Editing a nanobody against a bacterial cupin

The surface this nanobody covers is a patch of strands and adjoining loops on a bacterial cupin type-2 domain-containing protein. It mixes greasy side chains with histidines, small polar groups and scattered charges.

The target sequence: MSTGLFKEIGYVKANDLQMGPQTPGQVRKKALEAGELWVGQCHVTALDTPSQWHHHKEFDSVMFMLSGRIRVDFGENGEQSFEIGKGDYAYFPRRAIHRCQILEGGNDVHYVFVRVGAGETVVNHDRPGMFAPELTD

The starting nanobody: QVQLQESGGGLVQAGGSLRLSCAVSGITSSDAVMYWYRQAPGKQRELVAIIFQNGDIFYADSAKGRFTISRDNTKNTVYLQMDNLKPEDTAVYYCNAYVDFDHYWGQGTQVTVSS

A model of the two together, with the target as the first chain:
Amino acid sequence: MSTGLFKEIGYVKANDLQMGPQTPGQVRKKALEAGELWVGQCHVTALDTPSQWHHHKEFDSVMFMLSGRIRVDFGENGEQSFEIGKGDYAYFPRRAIHRCQILEGGNDVHYVFVRVGAGETVVNHDRPGMFAPELTD
Amino acid sequence: QVQLQESGGGLVQAGGSLRLSCAVSGITSSDAVMYWYRQAPGKQRELVAIIFQNGDIFYADSAKGRFTISRDNTKNTVYLQMDNLKPEDTAVYYCNAYVDFDHYWGQGTQVTVSS
Repeated sequence: MSTGLFKEIGYVKANDLQMGPQTPGQVRKKALEAGELWVGQCHVTALDTPSQWHHHKEFDSVMFMLSGRIRVDFGENGEQSFEIGKGDYAYFPRRAIHRCQILEGGNDVHYVFVRVGAGETVVNHDRPGMFAPELTD
Repeated sequence: QVQLQESGGGLVQAGGSLRLSCAVSGITSSDAVMYWYRQAPGKQRELVAIIFQNGDIFYADSAKGRFTISRDNTKNTVYLQMDNLKPEDTAVYYCNAYVDFDHYWGQGTQVTVSS
């Protein structure tokens, strides 16, 4: 059974992806971890959007869309946005506050994520802003 | 080419059961992530259940405890067993396959639950 934890050249077959952490409205399958890399896929499962404002702590993140279309809101007052659909990429630097909304067409959003960094998890935030403060403790 | 054909829908009284089938052709169903979605009139399509290539399963909250997704590899068919049906389960139910970086949709089967 593959753990997906690598130090050398390796691979993970599509059938071997393992259940990863679930959060409200998102089901994740883990593909691999290697050093600071964490790679997997996410299937969006909730109908009601947008998400809470949030950031990914000390992870830089890339999203590659396999299906569906979303709008990403960001900026100091939540005033900036872009939309991405199948085949598009999005980049979220660490601590960057953003939120996502599924665009009309349902919740068939499915994407690859690549995260680079160390530490935990999504951190919810109660309002927009450019970047969350660096956590020292 | 991948084709999906749903069947098994119909009219049923509340508290009843139906089993939906999704016949898969053009691929082996265990090579795909298979989904059931549903869409009620005037609402967005919503996820009901997922069965992954390795057999892992996810159920939406509306389906937990009442619906069961399964796969029969000898018939290349995916099922949705729906028990204790409620009027709010009335919808067109769609099968979807994710394979080779694409999602494929069936044409849907109507489920109507009367009180």

Every structure and outcome here is computed, not measured. Numbering runs sequentially along each chain, with no antibody scheme. Each trial edits the incumbent, meaning the best design so far.

The first trial is F58Y+Y98K. The binder's Phe58, in CDR2, rests on the target's Val27 and Thr45, while Tyr98, in CDR3, lies against Leu66 and His110. My read is a large predicted loss in affinity. No reliable pose emerges. Lysine may be a poor substitute for a ring beside leucine, but either edit could be responsible.

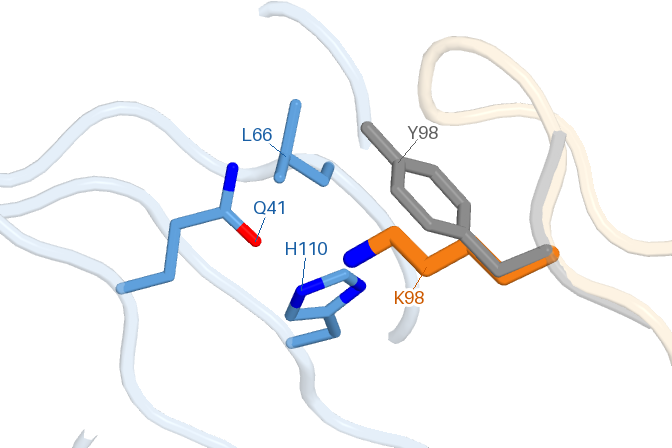
Y98K overlaid on the earlier pose near target Leu66 and His110, with the old side chain gray, the new one orange and target residues blue. The close-ups each come from a single predicted structure, whose polar contacts are dashed; the discussion ignores those that don't recur across predictions.

Next comes I50Y+N54S, both in CDR2. Ile50 touches the target's His43, and Asn54 hydrogen-bonds to the backbone of its Leu17. The modelled interaction suffers badly, and the binder finds no convincing placement. Tyrosine might crowd the interface, or serine might fall short of that backbone.

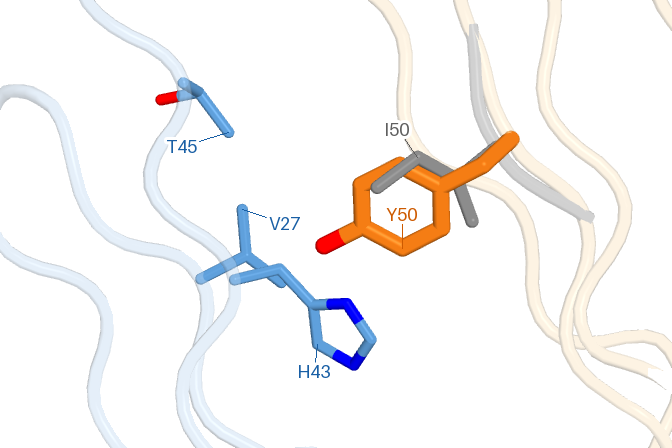
I50Y overlaid on the earlier pose near target Val27, His43 and Thr45.

V33K+N54I changes CDR1's Val33, which only grazes the target's His43, and Asn54, the partner of Leu17. It yields a binder predicted to grip far less firmly than the incumbent. The pose is uncertain, though isoleucine's side chain cannot hydrogen-bond, and lysine may bring unwelcome charge near the target's Lys29.

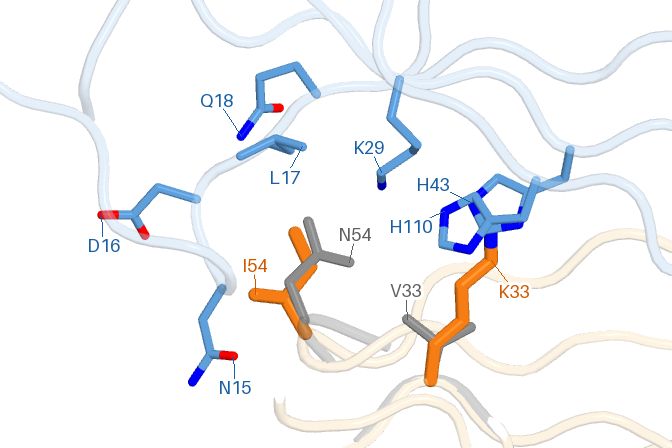
V33K+N54I overlaid on the earlier pose near target Leu17, Lys29 and His43.

In Q53P+D102G, CDR2's Gln53 starts against the target's Asn15, and CDR3's Asp102 forms a salt bridge with its Lys86. I read this as a predicted drop in affinity. Pro53 hardly reaches Asn15, and Gly102 holds no steady contact. The binder's Phe101 gains Leu66, but packing against His43, Ser67 and Asp108 slips. Both substitutions alter backbone flexibility, which may explain the wider disturbance.

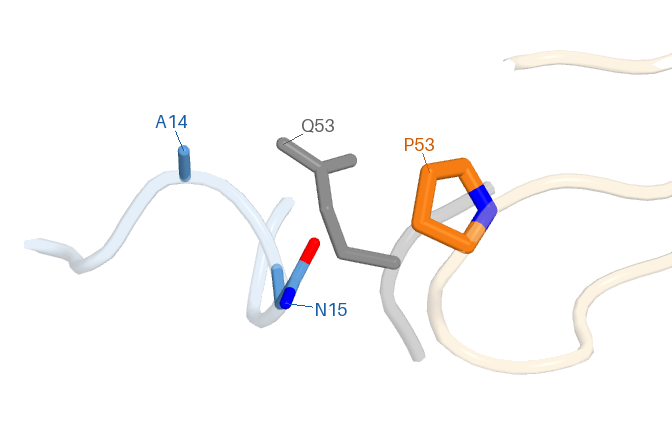
Q53P beside target Ala14 and Asn15.

F58D alone replaces the ring that covers the target's Val27 and Thr45. The predicted interaction suffers severely, leaving no trustworthy pose. Aspartate probably pays to shed water here while offering little to valine's hydrocarbon surface.

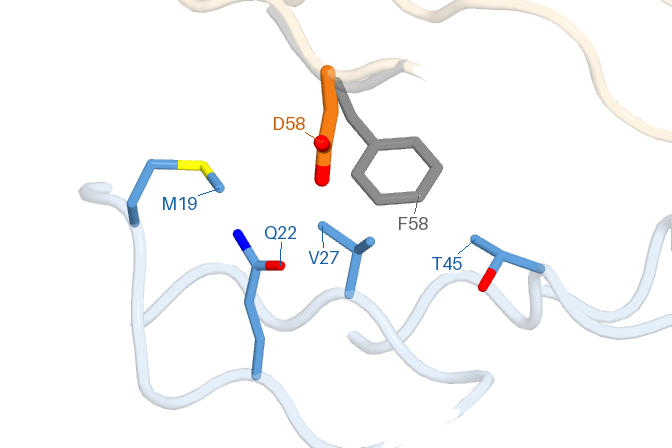
F58D overlaid on the earlier pose near target Val27 and Thr45.

Y98W+H103S edits CDR3, where Tyr98 contacts the target's Leu66 and His110, and His103 touches Ser67 and hydrogen-bonds to His110. The resulting binder is expected to grip more firmly and becomes the incumbent. Trp98 spans Leu66, Ser67 and His110, while Ser103 nestles against Asp108 and hydrogen-bonds to it. Plausibly the larger ring and smaller neighbor fit well together. Other contacts shift too: the binder's Ile50 gains Val27, Phe101 gains Leu66, Phe52 trades His43 for Met19, and Phe58 leaves Thr45.

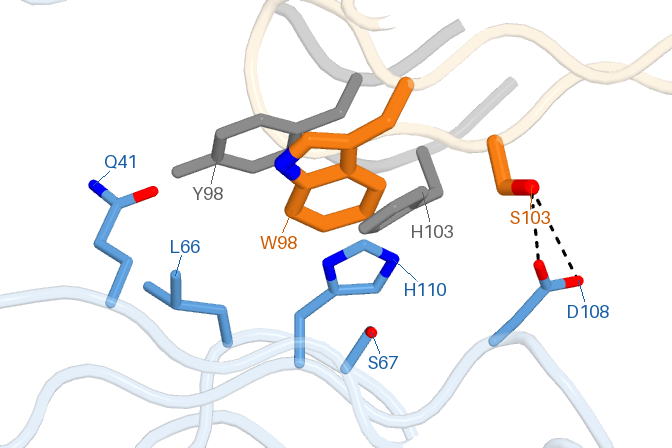
Y98W+H103S among target Leu66, Ser67, Asp108 and His110.

D56S+S103W follows. CDR2's Asp56 leans on the target's Met19 and pairs with its Lys29, and Ser103 bonds to Asp108. My read is a steep fall in predicted affinity. With no dependable pose, I can only suspect the missing negative charge, the added bulk at 103, or both.

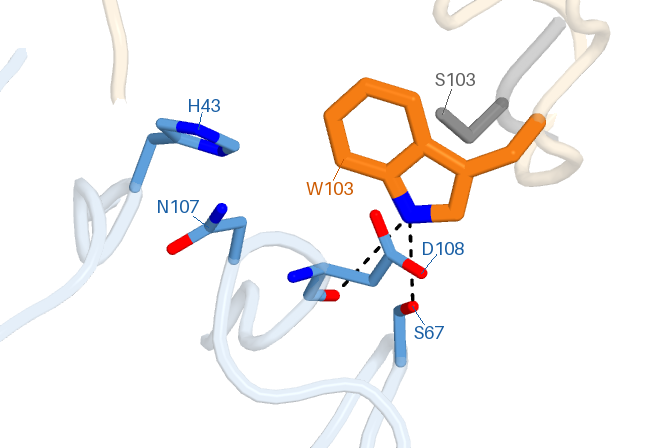
S103W near target Ser67, Asn107 and Asp108.

I57T+W98Y changes CDR2's Ile57, which has no steady target contact, and Trp98, which covers Leu66, Ser67 and His110. The computed interaction suffers greatly. Thr57 just brushes Met19, Tyr98 keeps only His110, and the binder's Asn54 loses its bond to Leu17. The smaller ring's reduced coverage is a likely cause, though threonine may contribute.

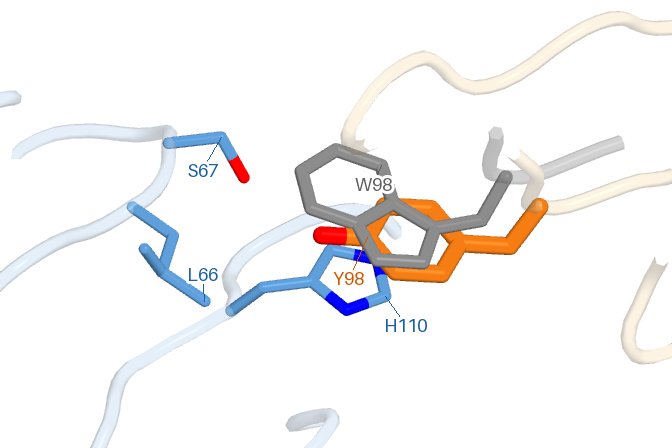
W98Y beside target Leu66, Ser67 and His110.

Y35R+I50F involves CDR1's Tyr35, which both packs against and hydrogen-bonds to the target's His43, and Ile50, now on Val27. This binder is predicted to hold less firmly than the incumbent. Arg35 forms a salt bridge with Asp108 and a hydrogen bond to His110, and Phe50 meets His43 and Thr45. Meanwhile the binder's Ser103 stops packing on Asp108, and its framework Trp105 loses Asn107 and a bond to Asp108. The new contacts apparently fail to repay those they displace.

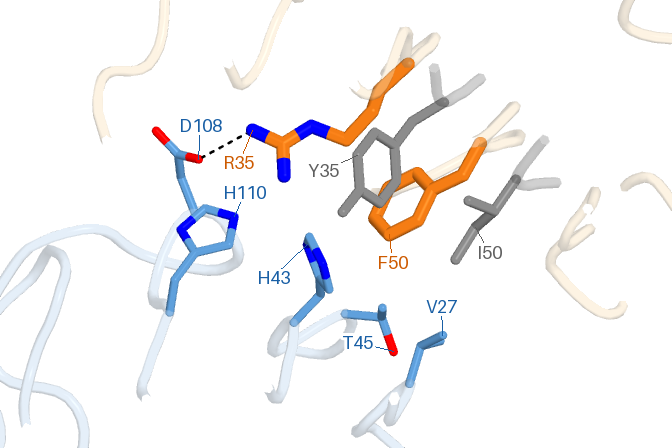
Y35R+I50F among target His43, Thr45, Asp108 and His110.

Y35R+N54Y replaces the side chains that hydrogen-bond to the target's His43 and Leu17. I read a large loss in predicted affinity. No credible pose forms, so the blame could lie with losing Tyr35, fitting a bulky ring at 54, or both.

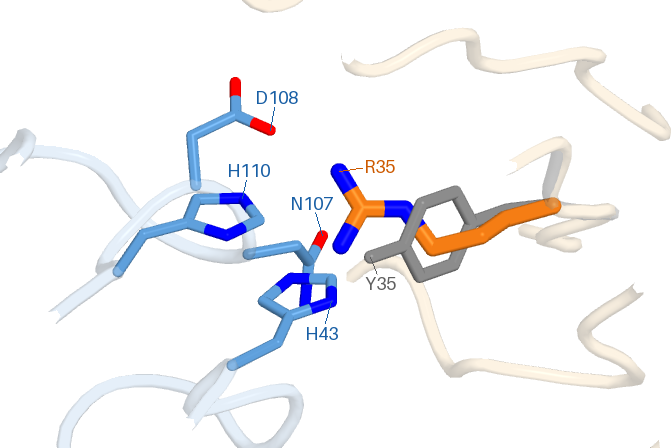
Y35R overlaid on the earlier pose near target His43, Asp108 and His110.

Y35L tests the tyrosine against the target's His43 by itself. The modelled interaction suffers heavily, and the binder has no settled placement. Leucine lacks both the aromatic face and the hydroxyl, suggesting that greasiness alone does not satisfy this histidine.

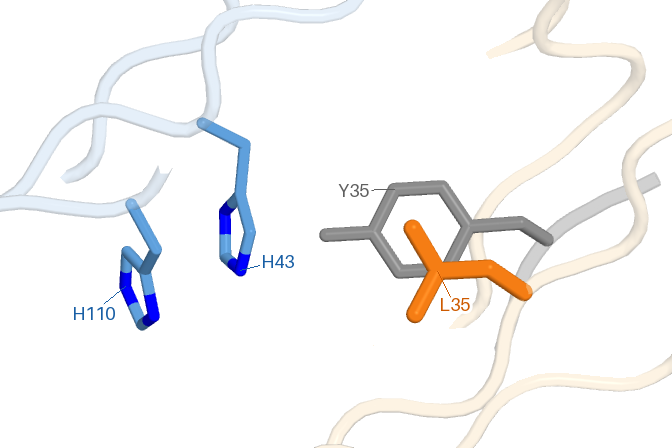
Y35L near target His43 and His110.

S29V+F52W pairs CDR1's Ser29, which makes no steady contact, with CDR2's Phe52, which sits on the target's Met19, Val27 and Lys29. It yields a firmer predicted grip, and both edits carry forward. Trp52 keeps the same partners and Val29 stays clear of the target, while the binder's Asn54 gives up its bond to Leu17. A broader ring may cover the methionine, valine and lysine stem better, but the edits are not tested separately.

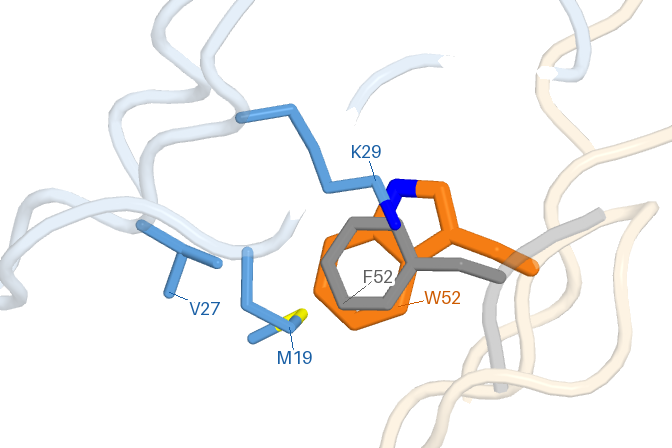
F52W against target Met19, Val27 and Lys29.

F58L changes a ring that by now touches the target's Gln22 and Val27. My read is a gain in predicted affinity, making this the incumbent. Leu58 keeps only Gln22, and the backbone of the binder's framework Arg45 picks up a hydrogen bond to Asn107. A smaller nonpolar group may let the binder settle better, although the local contacts do not explain the gain.

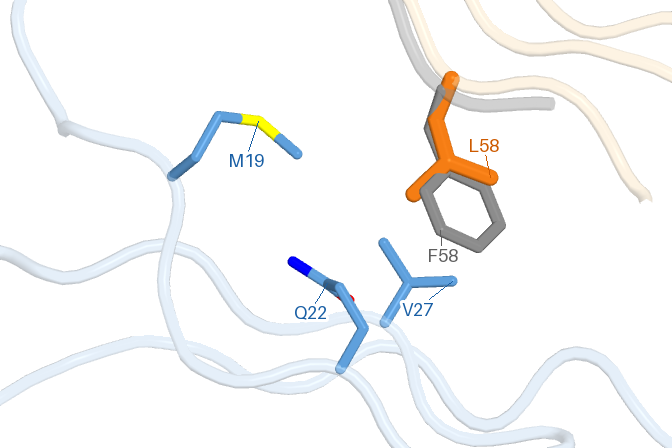
F58L near target Met19, Gln22 and Val27.

W98N swaps out the ring spanning the target's Leu66, Ser67 and His110. The predicted interaction suffers sharply. Asn98 hydrogen-bonds to Asp108 and the binder's Phe101 reaches His110, but Arg45 loses its backbone bond to Asn107 and Trp105 its packing on Asp108. This single edit suggests that a small polar group cannot replace tryptophan's broad coverage.

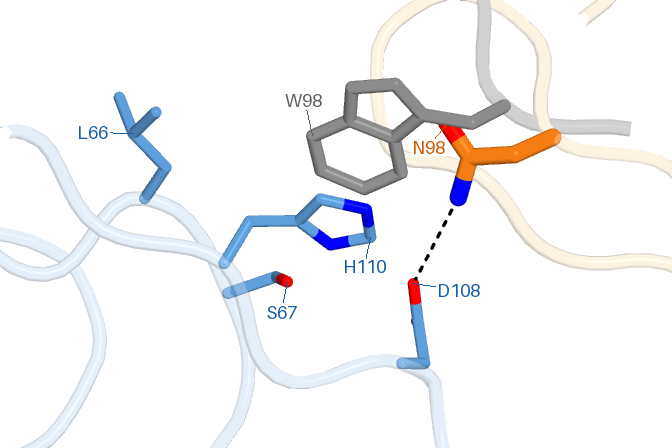
W98N among target Leu66, Ser67, Asp108 and His110.

D56E+W98F alters Asp56, on the target's Met19 and Lys29, and Trp98, on Leu66, Ser67 and His110. The variant is expected to grip much less firmly than the incumbent. Glu56 preserves its contacts and the binder's Asp102 regains Lys86, but Phe98 reaches only His110, and the links to Gln22 and from Arg45's backbone to Asn107 disappear. The smaller ring is my main suspect, as tyrosine showed the same retreat.

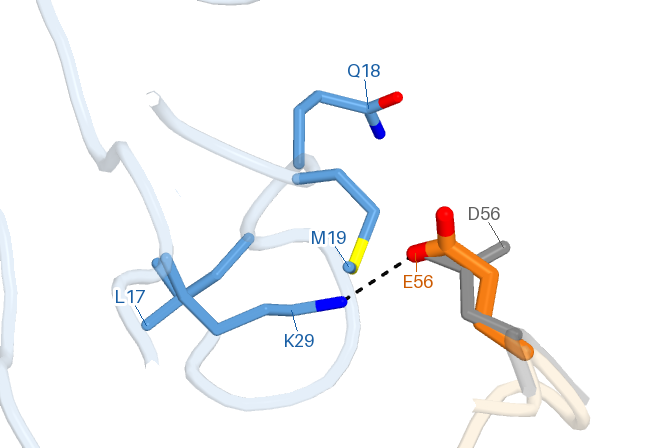
D56E beside target Met19 and Lys29.

L58K replaces the leucine resting on the target's Gln22. I read a major loss in predicted affinity, with no reliable pose. Since aspartate also fared badly here, this spot near Met19 and Val27 seems to dislike charge of either sign.

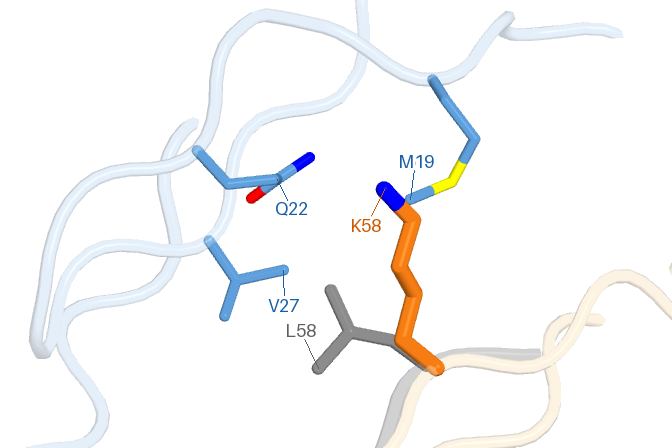
L58K overlaid on the earlier pose near target Met19, Gln22 and Val27.

Y35L+F101Y changes Tyr35, bonded to the target's His43, and CDR3's Phe101, which lies on Leu66. The computed interaction suffers. Tyr101 stays on Leu66, but Leu35 scarcely reaches His43, and the binder's Arg45 loses its backbone bond to Asn107. Leucine is the likelier cause, given its earlier result alone.

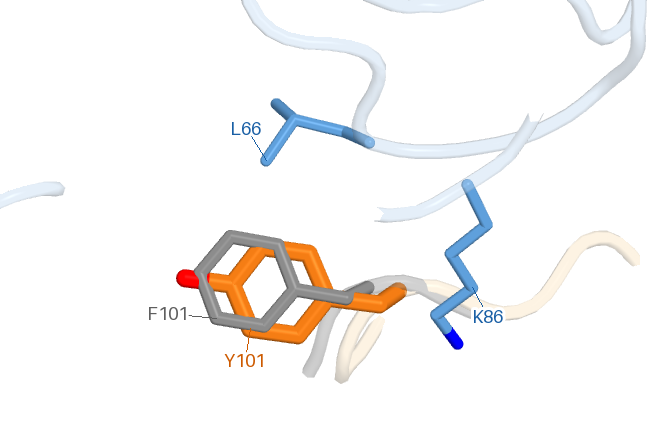
F101Y near target Leu66 and Lys86.

The best design overall carries S29V+F52W+F58L+Y98W+H103S. It has a confidently modelled interface and is predicted to bind far better than the start.

Its sequence: QVQLQESGGGLVQAGGSLRLSCAVSGITVSDAVMYWYRQAPGKQRELVAIIWQNGDILYADSAKGRFTISRDNTKNTVYLQMDNLKPEDTAVYYCNAWVDFDSYWGQGTQVTVSS

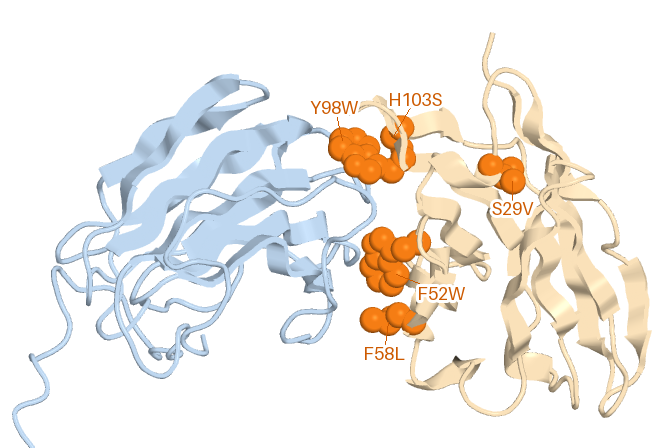
The final complex, with the target pale blue, the binder pale orange and the changed side chains as orange spheres.

For this target, the predictions favor broad aromatic rings on two patches: the binder's Trp98 over Leu66, Ser67 and His110, and its Trp52 over Met19, Val27 and Lys29. They also favor tyrosine at 35, offering a ring and a hydrogen bond to the target's His43, and a modest nonpolar side chain such as leucine at 58. Evidence is firmest at 35, 58 and 98, where single edits were tried.

Around these, the favored design keeps Asp56 paired with the target's Lys29, Gln53 on Asn15, Ile50 on Val27 and Phe101 on Leu66. A small polar Ser103 meets Asp108, while framework Tyr37, Arg45 and Trp105 engage the loop holding Asn107 and Asp108. The predictions argue against charge at 58, shrinking the ring at 98, and giving up tyrosine at 35, even for a new salt bridge.